Tuning an antibody against an AsnC/Lrp family protein

The target is a transcription regulator AsnC/Lrp ligand binding domain-containing protein.

Target sequence (residues named without a prefix): MAANAYVLVNIEPAMTREVVDRLNSISGAAVREVLGPYDAVVELEAGTVEDITEIMRHRIRPINGVTNTVTCLWFTNSV

Starting antibody Fv (heavy chain H:, light chain L:, each numbered sequentially): VH: QVQLQQPGAEVVKPGASVRLSCKASGYTFTRYFINWVKQRPGQGLEWIGNIYPGDGKTNHNEKFKSKATLTADTSSSTAYMQLSSLTSDDSAVYYCARNTYWQPYFDYWGQGTTLTVSS VL: DVQMTQSPASLSVSVGETVTITCRASENLYGVLAWYQQKQGKSPQLLVYAASELAAGVPSRFSGSGSGTQYSLKINSLQSEDFGSYYCQHEYKNRWTFGSGTKLEIK

Modelled complex:
Amino acid sequence: MAANAYVLVNIEPAMTREVVDRLNSISGAAVREVLGPYDAVVELEAGTVEDITEIMRHRIRPINGVTNTVTCLWFTNSV
Amino acid sequence: QVQLQQPGAEVVKPGASVRLSCKASGYTFTRYFINWVKQRPGQGLEWIGNIYPGDGKTNHNEKFKSKATLTADTSSSTAYMQLSSLTSDDSAVYYCARNTYWQPYFDYWGQGTTLTVSS
Amino acid sequence: DVQMTQSPASLSVSVGETVTITCRASENLYGVLAWYQQKQGKSPQLLVYAASELAAGVPSRFSGSGSGTQYSLKINSLQSEDFGSYYCQHEYKNRWTFGSGTKLEIK
Repeated sequence: MAANAYVLVNIEPAMTREVVDRLNSISGAAVREVLGPYDAVVELEAGTVEDITEIMRHRIRPINGVTNTVTCLWFTNSV
Repeated sequence: QVQLQQPGAEVVKPGASVRLSCKASGYTFTRYFINWVKQRPGQGLEWIGNIYPGDGKTNHNEKFKSKATLTADTSSSTAYMQLSSLTSDDSAVYYCARNTYWQPYFDYWGQGTTLTVSS
Repeated sequence: DVQMTQSPASLSVSVGETVTITCRASENLYGVLAWYQQKQGKSPQLLVYAASELAAGVPSRFSGSGSGTQYSLKINSLQSEDFGSYYCQHEYKNRWTFGSGTKLEIK
């Protein structure tokens, strides 16, 4: 089944629009700009946990202006 | 050795429907999108849509949303595209090609099916 | 919707020459661009991804470059097997667009 994560992202202040646009272009990503200790939250869905890792390495972290990321894998809650 | 196998040709009459197949082998079928691409004779490439066999979700080029229905059979590792209400404009070569979630490119392609719509 | 126009639409050149094909987009692609080669009667094959990364097995005479709205594919010392059609491609939120194509013919 699918793997899911929230990715918390900090962005260089002058680059917010460009970075958010780049994050929004990624398949399986839903991006919200937020106020708080992080600048954006990316909800990420992929086929496997390895796919999430590869998206981080190849599509998110290389974006000029991304200064820090925290990846929070999540799972369906049960009893 | 990743392979996407497609029948070579189909001939159908205007107004009919046809179902094209793309049989995958050499990889985990449910972990890659299968994309469909149209190429009319002497023309360029046009993306139709894709399916993720792992969950059955589809995405379409809006131009083809009413024309093409995309399905997948995980037990046979085969993707299908049904084209409805065929006209001569549907005469083309149809390719299948794969990508995974992080790959913004198609790394393997089928050999294509030549569809001829004629009276 | 992104529109991508390739230049030239066709080109006649001799073996050994250097060729540059361009792909111009209606908006910034952020380096998300691939190049495909299609030989006559065959399916497309990946040459370049991420604007400049060569796919496995692709000869080093091919190179990709560009940023923003303009990208190029360069073929140094053209070989007889390089004739065919070339397409750029962009992906945005699992929507895929091909460029208009460039046909490379032997002079």

All structures and binding outcomes here come from computational prediction, not measurement.

What does H:Arg31Gly/H:Pro104Ser/L:Tyr30Lys do to the starting design? H:Arg31 in CDR-H1 rests on the target's Thr48, H:Pro104 in CDR-H3 on Arg59, and L:Tyr30 in CDR-L1 on Glu18 and Arg22.

Result: The mutant ranks far lower and has no reliable placement on the target. Glycine and serine may loosen their loops, and lysine may repel Arg22, but these effects cannot be separated.

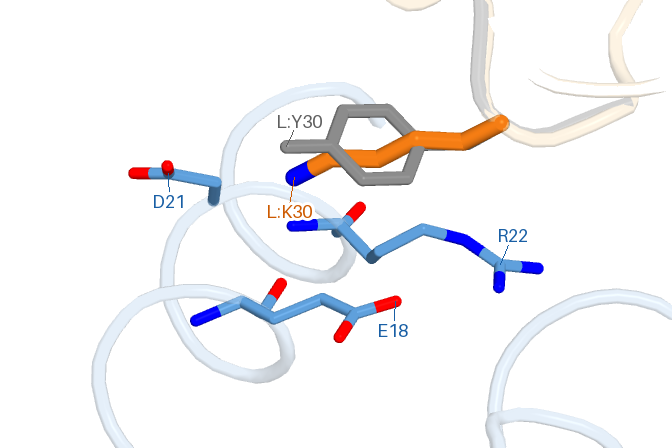
L:Tyr30Lys overlaid on the earlier pose near Glu18, Asp21 and Arg22, with the old side chain gray, the new one orange and target residues blue. In every panel, a dashed line is a polar contact in that particular model; some don't hold up in repeat predictions, and the text doesn't count them.

How does H:Trp102Leu/L:Tyr30Phe/L:Asn94Gln fare? H:Trp102 in CDR-H3 lies across Glu54, Ile55 and His58 on a target helix. L:Tyr30 meets Glu18 and Arg22, and the backbone of L:Asn94 in CDR-L3 hydrogen-bonds to Ser27.

Result: Predicted affinity falls sharply, and the binding mode becomes uncertain. Leucine may cover too little of the helix, though either light-chain mutation could share the blame.

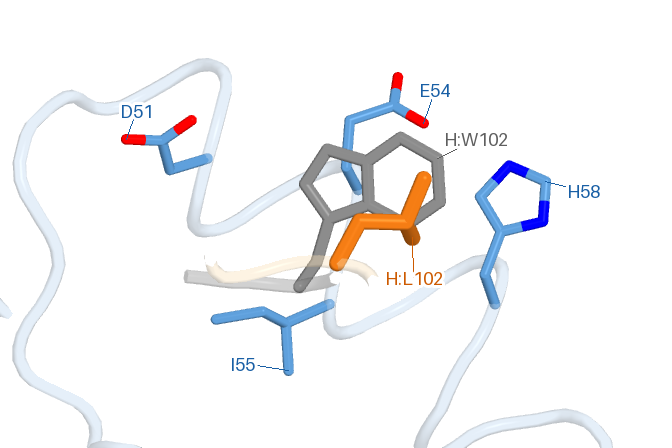
H:Trp102Leu beside target residues Asp51, Glu54, Ile55 and His58.

What about H:Lys57Arg/H:Tyr101Asn/H:Pro104Ile? H:Lys57 in CDR-H2 has no consistent target contact, while in CDR-H3, H:Tyr101 sits against Ala46 and H:Pro104 against Arg59.

Result: This set is predicted to destabilize the complex severely, leaving no trustworthy contacts to inspect. Losing both an aromatic ring and a rigid proline plausibly changes the shape CDR-H3 presents.

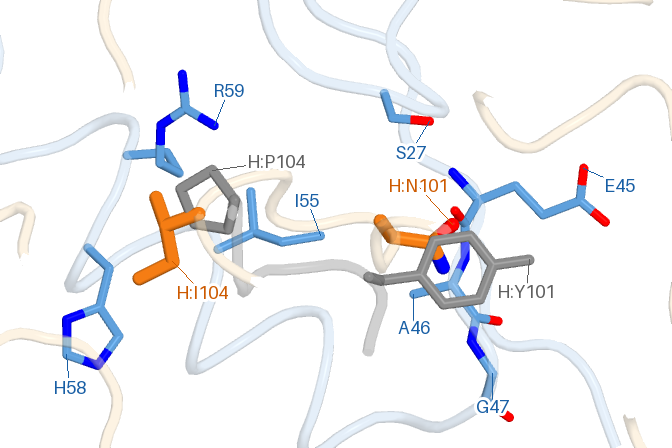
H:Tyr101Asn/H:Pro104Ile with target residues including Ala46, Gly47, Ile55 and Arg59.

What happens with H:Tyr101Val alone? It exchanges the ring touching Ala46 for a small, branched hydrophobic group.

Result: It ranks far lower, with no convincing docked arrangement, so the starting design remains the current lead. Valine is probably too short to fill the ring's space.

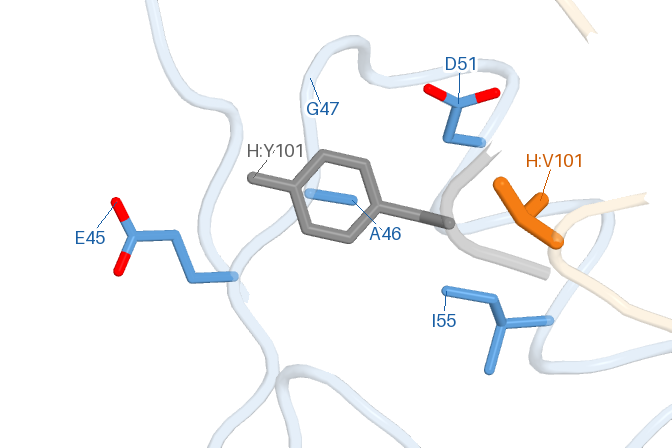
H:Tyr101Val near target residues Glu45, Ala46, Gly47, Asp51 and Ile55.

What does L:Tyr30Gln change? A flexible, neutral amide replaces the ring lying against the helical residues Glu18 and Arg22.

Result: Predicted affinity rises, and this mutant becomes the current lead. L:Gln30 contacts Asp21 and Arg22, and its backbone hydrogen-bonds to Arg22. Elsewhere, H:Tyr52 gains contact with Gly47 and a hydrogen bond to Asp51, and H:Lys57 forms a salt bridge with Glu45, while L:Glu91 loses its bridge to Arg59. The benefit may come from the whole antibody settling differently.

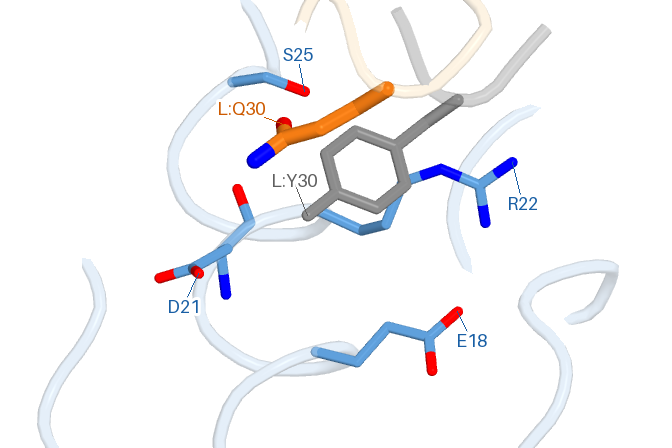
L:Tyr30Gln beside target residues Glu18, Asp21, Arg22 and Ser25.

How does the current lead respond to H:Pro53Ala? This CDR-H2 proline has no lasting contact with the target.

Result: The mutant ranks far lower. Alanine makes no steady contact either. The bridge from L:Glu91 to Arg59 returns, but H:Trp102 loses touch with Asp51 and L:Tyr92 with Asn24. These shifts do not readily explain so large a drop, which may reflect loop shape in this particular sequence.

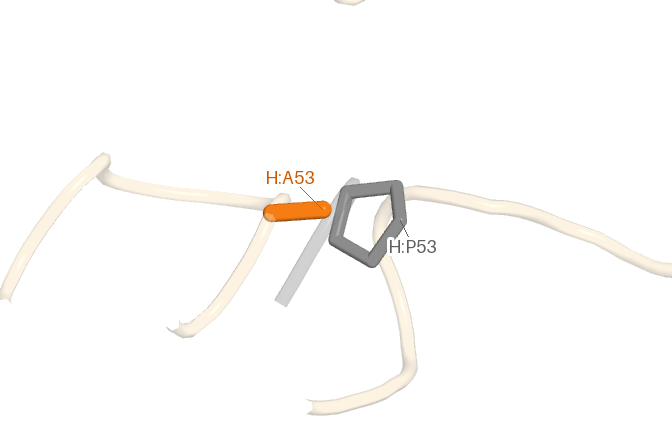
H:Pro53Ala, with no target residue near enough to draw.

What does H:Tyr101Ile do? In the current lead, this tyrosine nestles among Ala46, Gly47, Asp51 and Ile55, where a target strand leads through a loop into a helix.

Result: Predicted affinity falls steeply, and the antibody cannot be placed with confidence. Together with the valine mutant, this suggests that the site needs a broad, flat ring and that hydrophobicity alone is insufficient.

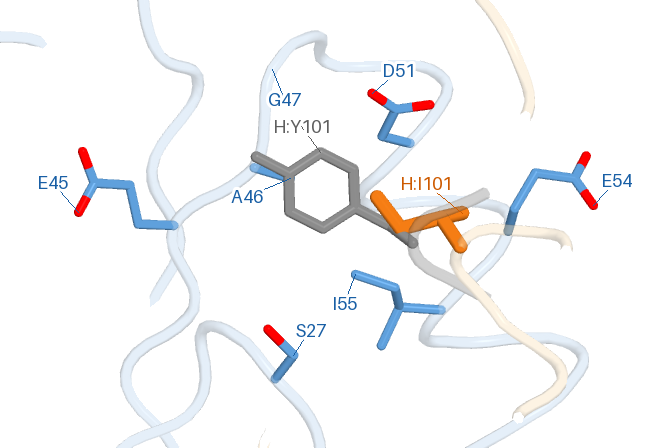
H:Tyr101Ile among target residues including Ala46, Gly47, Asp51 and Ile55.

How does H:Tyr101Trp/L:Tyr92Arg/L:Asn94Tyr compare? H:Tyr101 occupies that same site around Ala46. In CDR-L3, L:Tyr92 touches Asn24 and Ser25, and L:Asn94 touches Ser27.

Result: It ranks lower and is set aside. H:Trp101 keeps Ala46, Gly47 and Asp51 but misses Ile55, and L:Arg92 keeps only Ser25. L:Tyr94 contacts and hydrogen-bonds with Ser27 and Gly28, while the L:Lys93 backbone switches its hydrogen bond from Ser25 to Ser27. H:Tyr52 loses its bond to Asp51, and H:Pro104 leaves Arg59. The scattered losses may outweigh the gains.

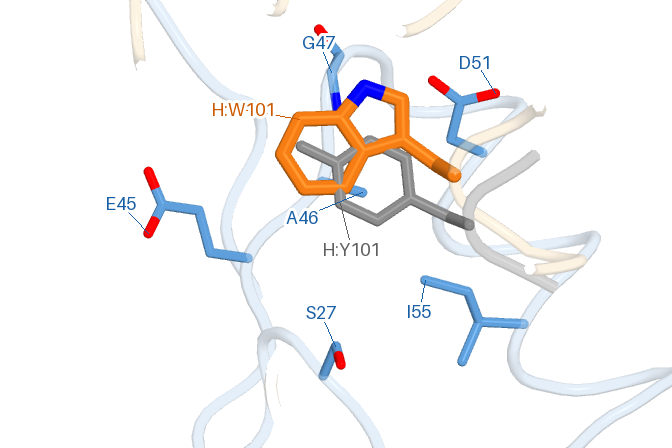
H:Tyr101Trp near target residues including Ala46, Gly47, Asp51 and Ile55.

What follows from L:Glu91Gln? This CDR-L3 glutamate only grazes Ser25, Ser27 and Arg59, and glutamine keeps its size while removing its charge.

Result: The mutation is predicted to destabilize the complex greatly, and no dependable binding mode emerges. Negative charge near Arg59 appears to matter even without a steady salt bridge.

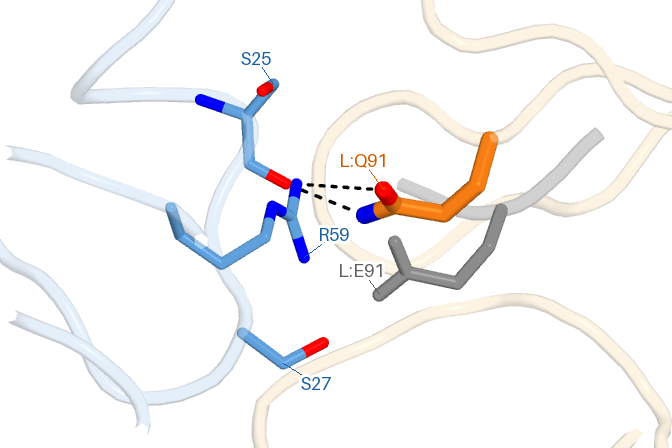
L:Glu91Gln beside target residues Ser25, Ser27 and Arg59.

Where does H:Tyr52Phe/L:Glu91Gly/L:Tyr92Phe land? H:Tyr52 in CDR-H2 touches Gly47 and hydrogen-bonds to Asp51. L:Glu91 brushes Ser25, Ser27 and Arg59, and L:Tyr92 lies on Asn24 and Ser25.

Result: It ranks far below the current lead, with its position on the target unresolved. Removing the glutamate might suffice, as the previous mutant suggests, so the cost of losing the two hydroxyls is unknown.

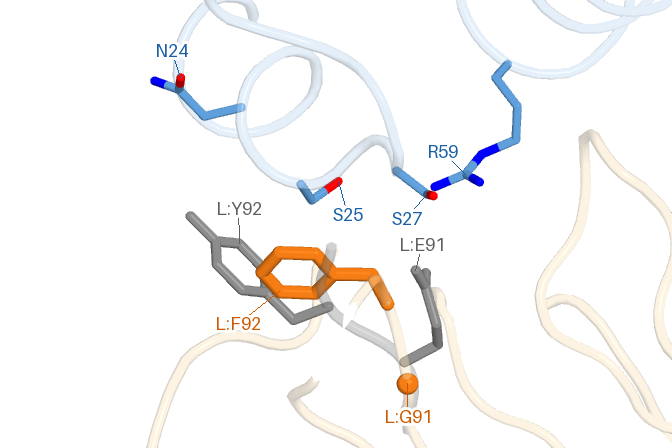
L:Tyr92Phe/L:Glu91Gly overlaid on the earlier pose, with target residues Asn24, Ser25, Ser27 and Arg59.

What is the effect of L:Asn94Lys? A long, positive side chain replaces the short amide resting against Ser27 in a target loop.

Result: Predicted affinity falls a long way, and the modelled complex is unreliable. One possibility is that lysine's charge is hard to accommodate against this loop.

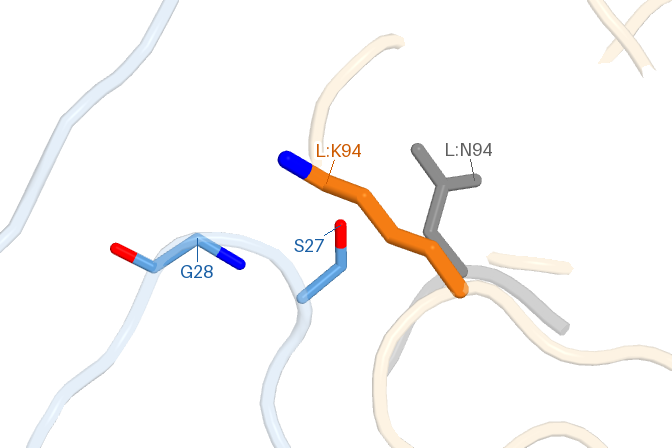
L:Asn94Lys overlaid on the earlier pose beside target residues Ser27 and Gly28.

How does H:Trp102His perform? The tryptophan spans Asp51, Glu54, Ile55 and His58, and histidine offers a smaller, more polar ring.

Result: The mutant ranks far lower and finds no well-defined seat. Tryptophan's large surface is probably needed to cover these helical turns, which also fits the earlier mutant carrying leucine here.

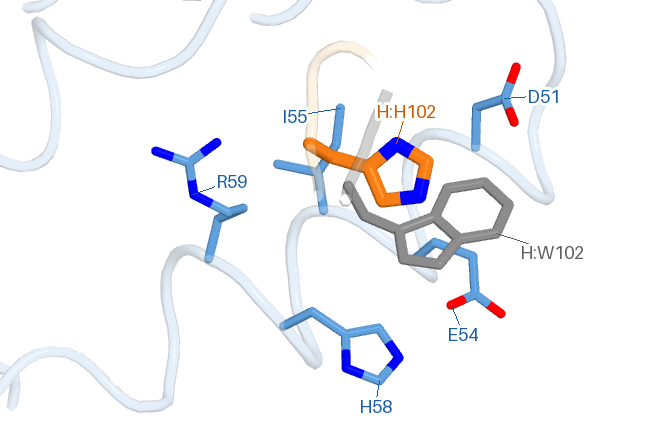
H:Trp102His against target residues Asp51, Glu54, Ile55, His58 and Arg59.

What comes of H:Tyr101Trp/L:Gln30Tyr/L:Tyr92Arg? H:Tyr101 contacts Ala46, Gly47, Asp51 and Ile55, and L:Tyr92 contacts Asn24 and Ser25. L:Gln30, which returns to its starting identity, meets Asp21 and Arg22.

Result: The combination ranks higher and becomes the current lead. H:Trp101 touches Glu45, Ala46, Gly47 and Asp51, L:Tyr30 retains the contact and backbone hydrogen bond with Arg22, and L:Arg92 rests on Ser25. L:Glu91 regains its bridge to Arg59, while H:Tyr52 loses its bond to Asp51. The larger ring may suit the strand, but H:Trp101 and L:Arg92 also appeared in a lower-ranking mutant, so the residues at L:30 and L:94 seem to tip the balance.

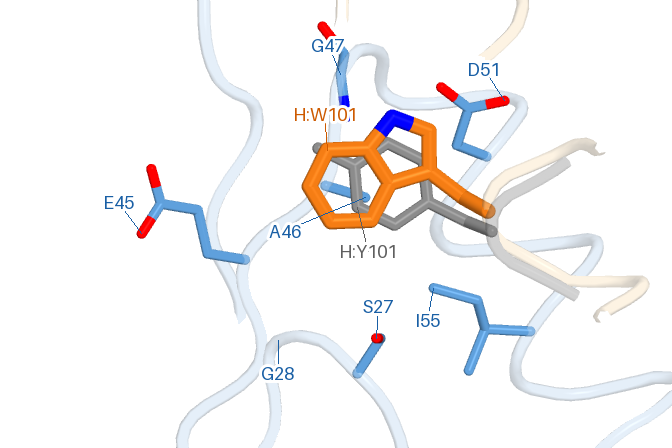
H:Tyr101Trp with target residues including Glu45, Ala46, Gly47 and Asp51.

What does L:Tyr30Lys/L:Lys93Ser/L:Asn94Gln do? L:Tyr30 engages Arg22, and L:Asn94 engages Ser27. L:Lys93 hydrogen-bonds to the backbone of Asn24 and Ala29, while its own backbone pairs with that of Ser25.

Result: Predicted affinity falls heavily, with no credible docking. Serine likely cannot reach the backbone groups that lysine does. However, the other two mutations have each appeared in another low-ranking mutant, so the cause stays open.

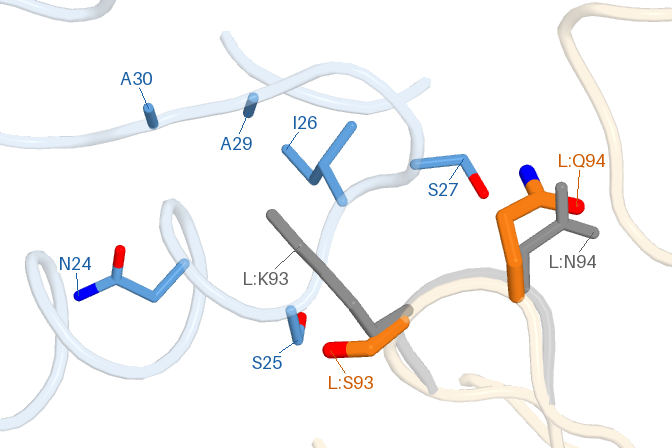
L:Lys93Ser/L:Asn94Gln overlaid on the earlier pose, with target residues including Asn24, Ser25, Ser27 and Ala29.

What about L:Val32Asp? This CDR-L1 valine makes only glancing contact with Arg59, and aspartate is similar in size but negatively charged.

Result: The mutation is predicted to stabilize the complex and joins the current lead. L:Asp32 forms salt bridges with Arg22 and Arg59, while L:Glu91 gives up its own bridge and L:Asn94 no longer lies snugly against Ser27. Placing a carboxylate between arginines from two target helices probably explains the gain.

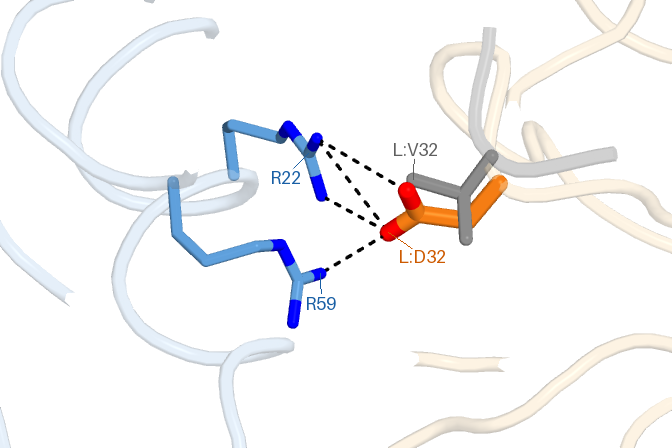
L:Val32Asp with target residues Arg22 and Arg59.

How does H:Pro53Ala/H:Phe106Leu/L:Asn94Tyr fare? Neither H:Pro53 nor H:Phe106 in CDR-H3 consistently touches the target, and L:Asn94 offers a backbone hydrogen bond to Ser27.

Result: Predicted affinity rises, and all three mutations are carried forward. L:Tyr94 keeps that bond, lies against Ser27 and Gly28, and hydrogen-bonds to Glu45 and the Gly28 backbone. The L:Lys93 backbone gains a bond to Ser27, while H:Lys57 loses its bridge to Glu45. The new heavy-chain residues make no steady contacts, so tyrosine is the likeliest contributor, though it is not tested alone. H:Pro53Ala and L:Asn94Tyr both featured in lower-ranking mutants, suggesting that context matters.

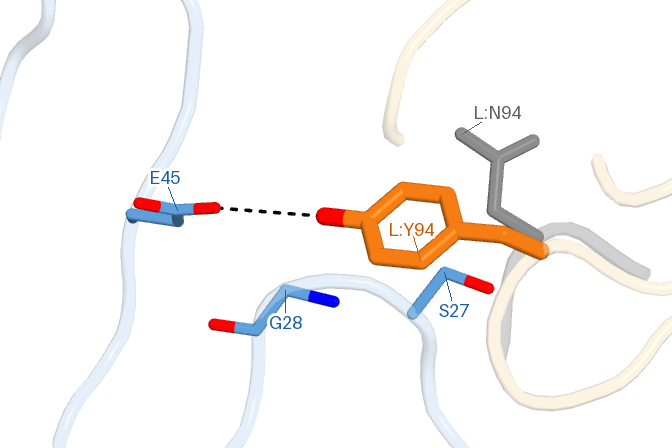
L:Asn94Tyr beside target residues Ser27, Gly28 and Glu45.

What happens with H:Ala53Pro/L:Arg92Tyr/L:Tyr94Asn, which restores three starting residues? H:Ala53 has no regular target partner, L:Arg92 touches Ser25, and L:Tyr94 engages Ser27, Gly28 and Glu45.

Result: The mutant ranks lower, and the current lead stands. H:Pro53 adds no contact, L:Tyr92 still meets Ser25, and L:Asn94 keeps only the backbone bond to Ser27. L:Lys93 trades its bond to Ser27 for packing against Ser25, and L:Tyr30 leaves Asp21. This fits a useful role for L:Tyr94 without isolating it.

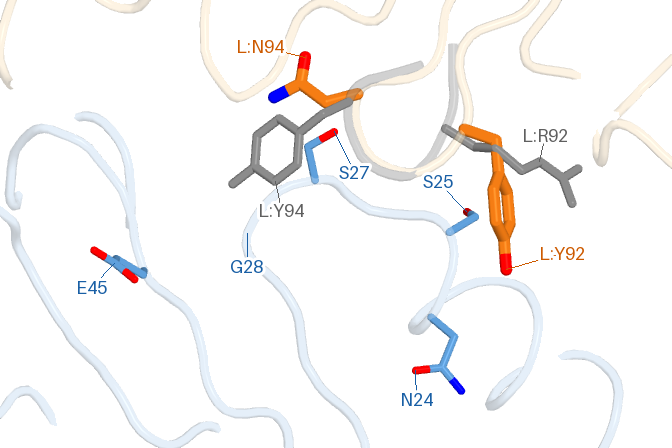
L:Tyr94Asn/L:Arg92Tyr with target residues Asn24, Ser25, Ser27, Gly28 and Glu45.

The best design overall carries H:Pro53Ala/H:Tyr101Trp/H:Phe106Leu/L:Val32Asp/L:Tyr92Arg/L:Asn94Tyr. It ranks far higher than the start, and its interface is predicted with confidence.

Final sequence: VH: QVQLQQPGAEVVKPGASVRLSCKASGYTFTRYFINWVKQRPGQGLEWIGNIYAGDGKTNHNEKFKSKATLTADTSSSTAYMQLSSLTSDDSAVYYCARNTWWQPYLDYWGQGTTLTVSS VL: DVQMTQSPASLSVSVGETVTITCRASENLYGDLAWYQQKQGKSPQLLVYAASELAAGVPSRFSGSGSGTQYSLKINSLQSEDFGSYYCQHERKYRWTFGSGTKLEIK

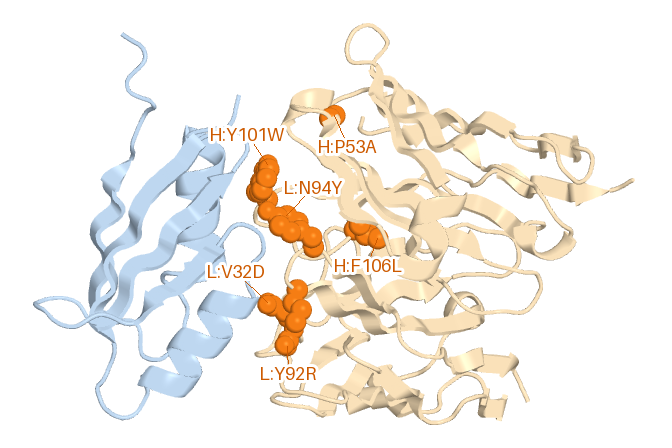
The final complex, with the target pale blue, the binder pale orange and side chains that differ from the start as orange spheres.

Against this target, the predictions favor large aromatic rings in CDR-H3: tryptophan or tyrosine at H:101, among Ala46, Gly47, Asp51 and Ile55, and tryptophan at H:102, along the helix from Asp51 to His58. Around them in the final model, H:Arg31 forms salt bridges with Glu50 and Asp51, H:Tyr52 covers Gly47, and H:Pro104 rests on Arg59.

On the light chain, they favor negative charge facing Arg22 and Arg59, with aspartate at L:32 and glutamate retained at L:91, where it ends up hydrogen-bonding to Ser27. The stretch from Asn24 to Ala29 is best served by side chains that can reach and hydrogen-bond to its backbone, as L:Lys93 and L:Tyr94 do, although that evidence comes from combined mutations. Tyrosine and glutamine can each serve at L:30, depending on the surrounding sequence.

The predictions argue against smaller side chains at H:101 or H:102, neutralizing L:Glu91, and lysine at L:94. Lysine at L:30 is also suspect, though never tested alone. Mutations outside the contact surface deserve care too: H:Pro53Ala sharply lowers predicted affinity in one background yet is part of the best design.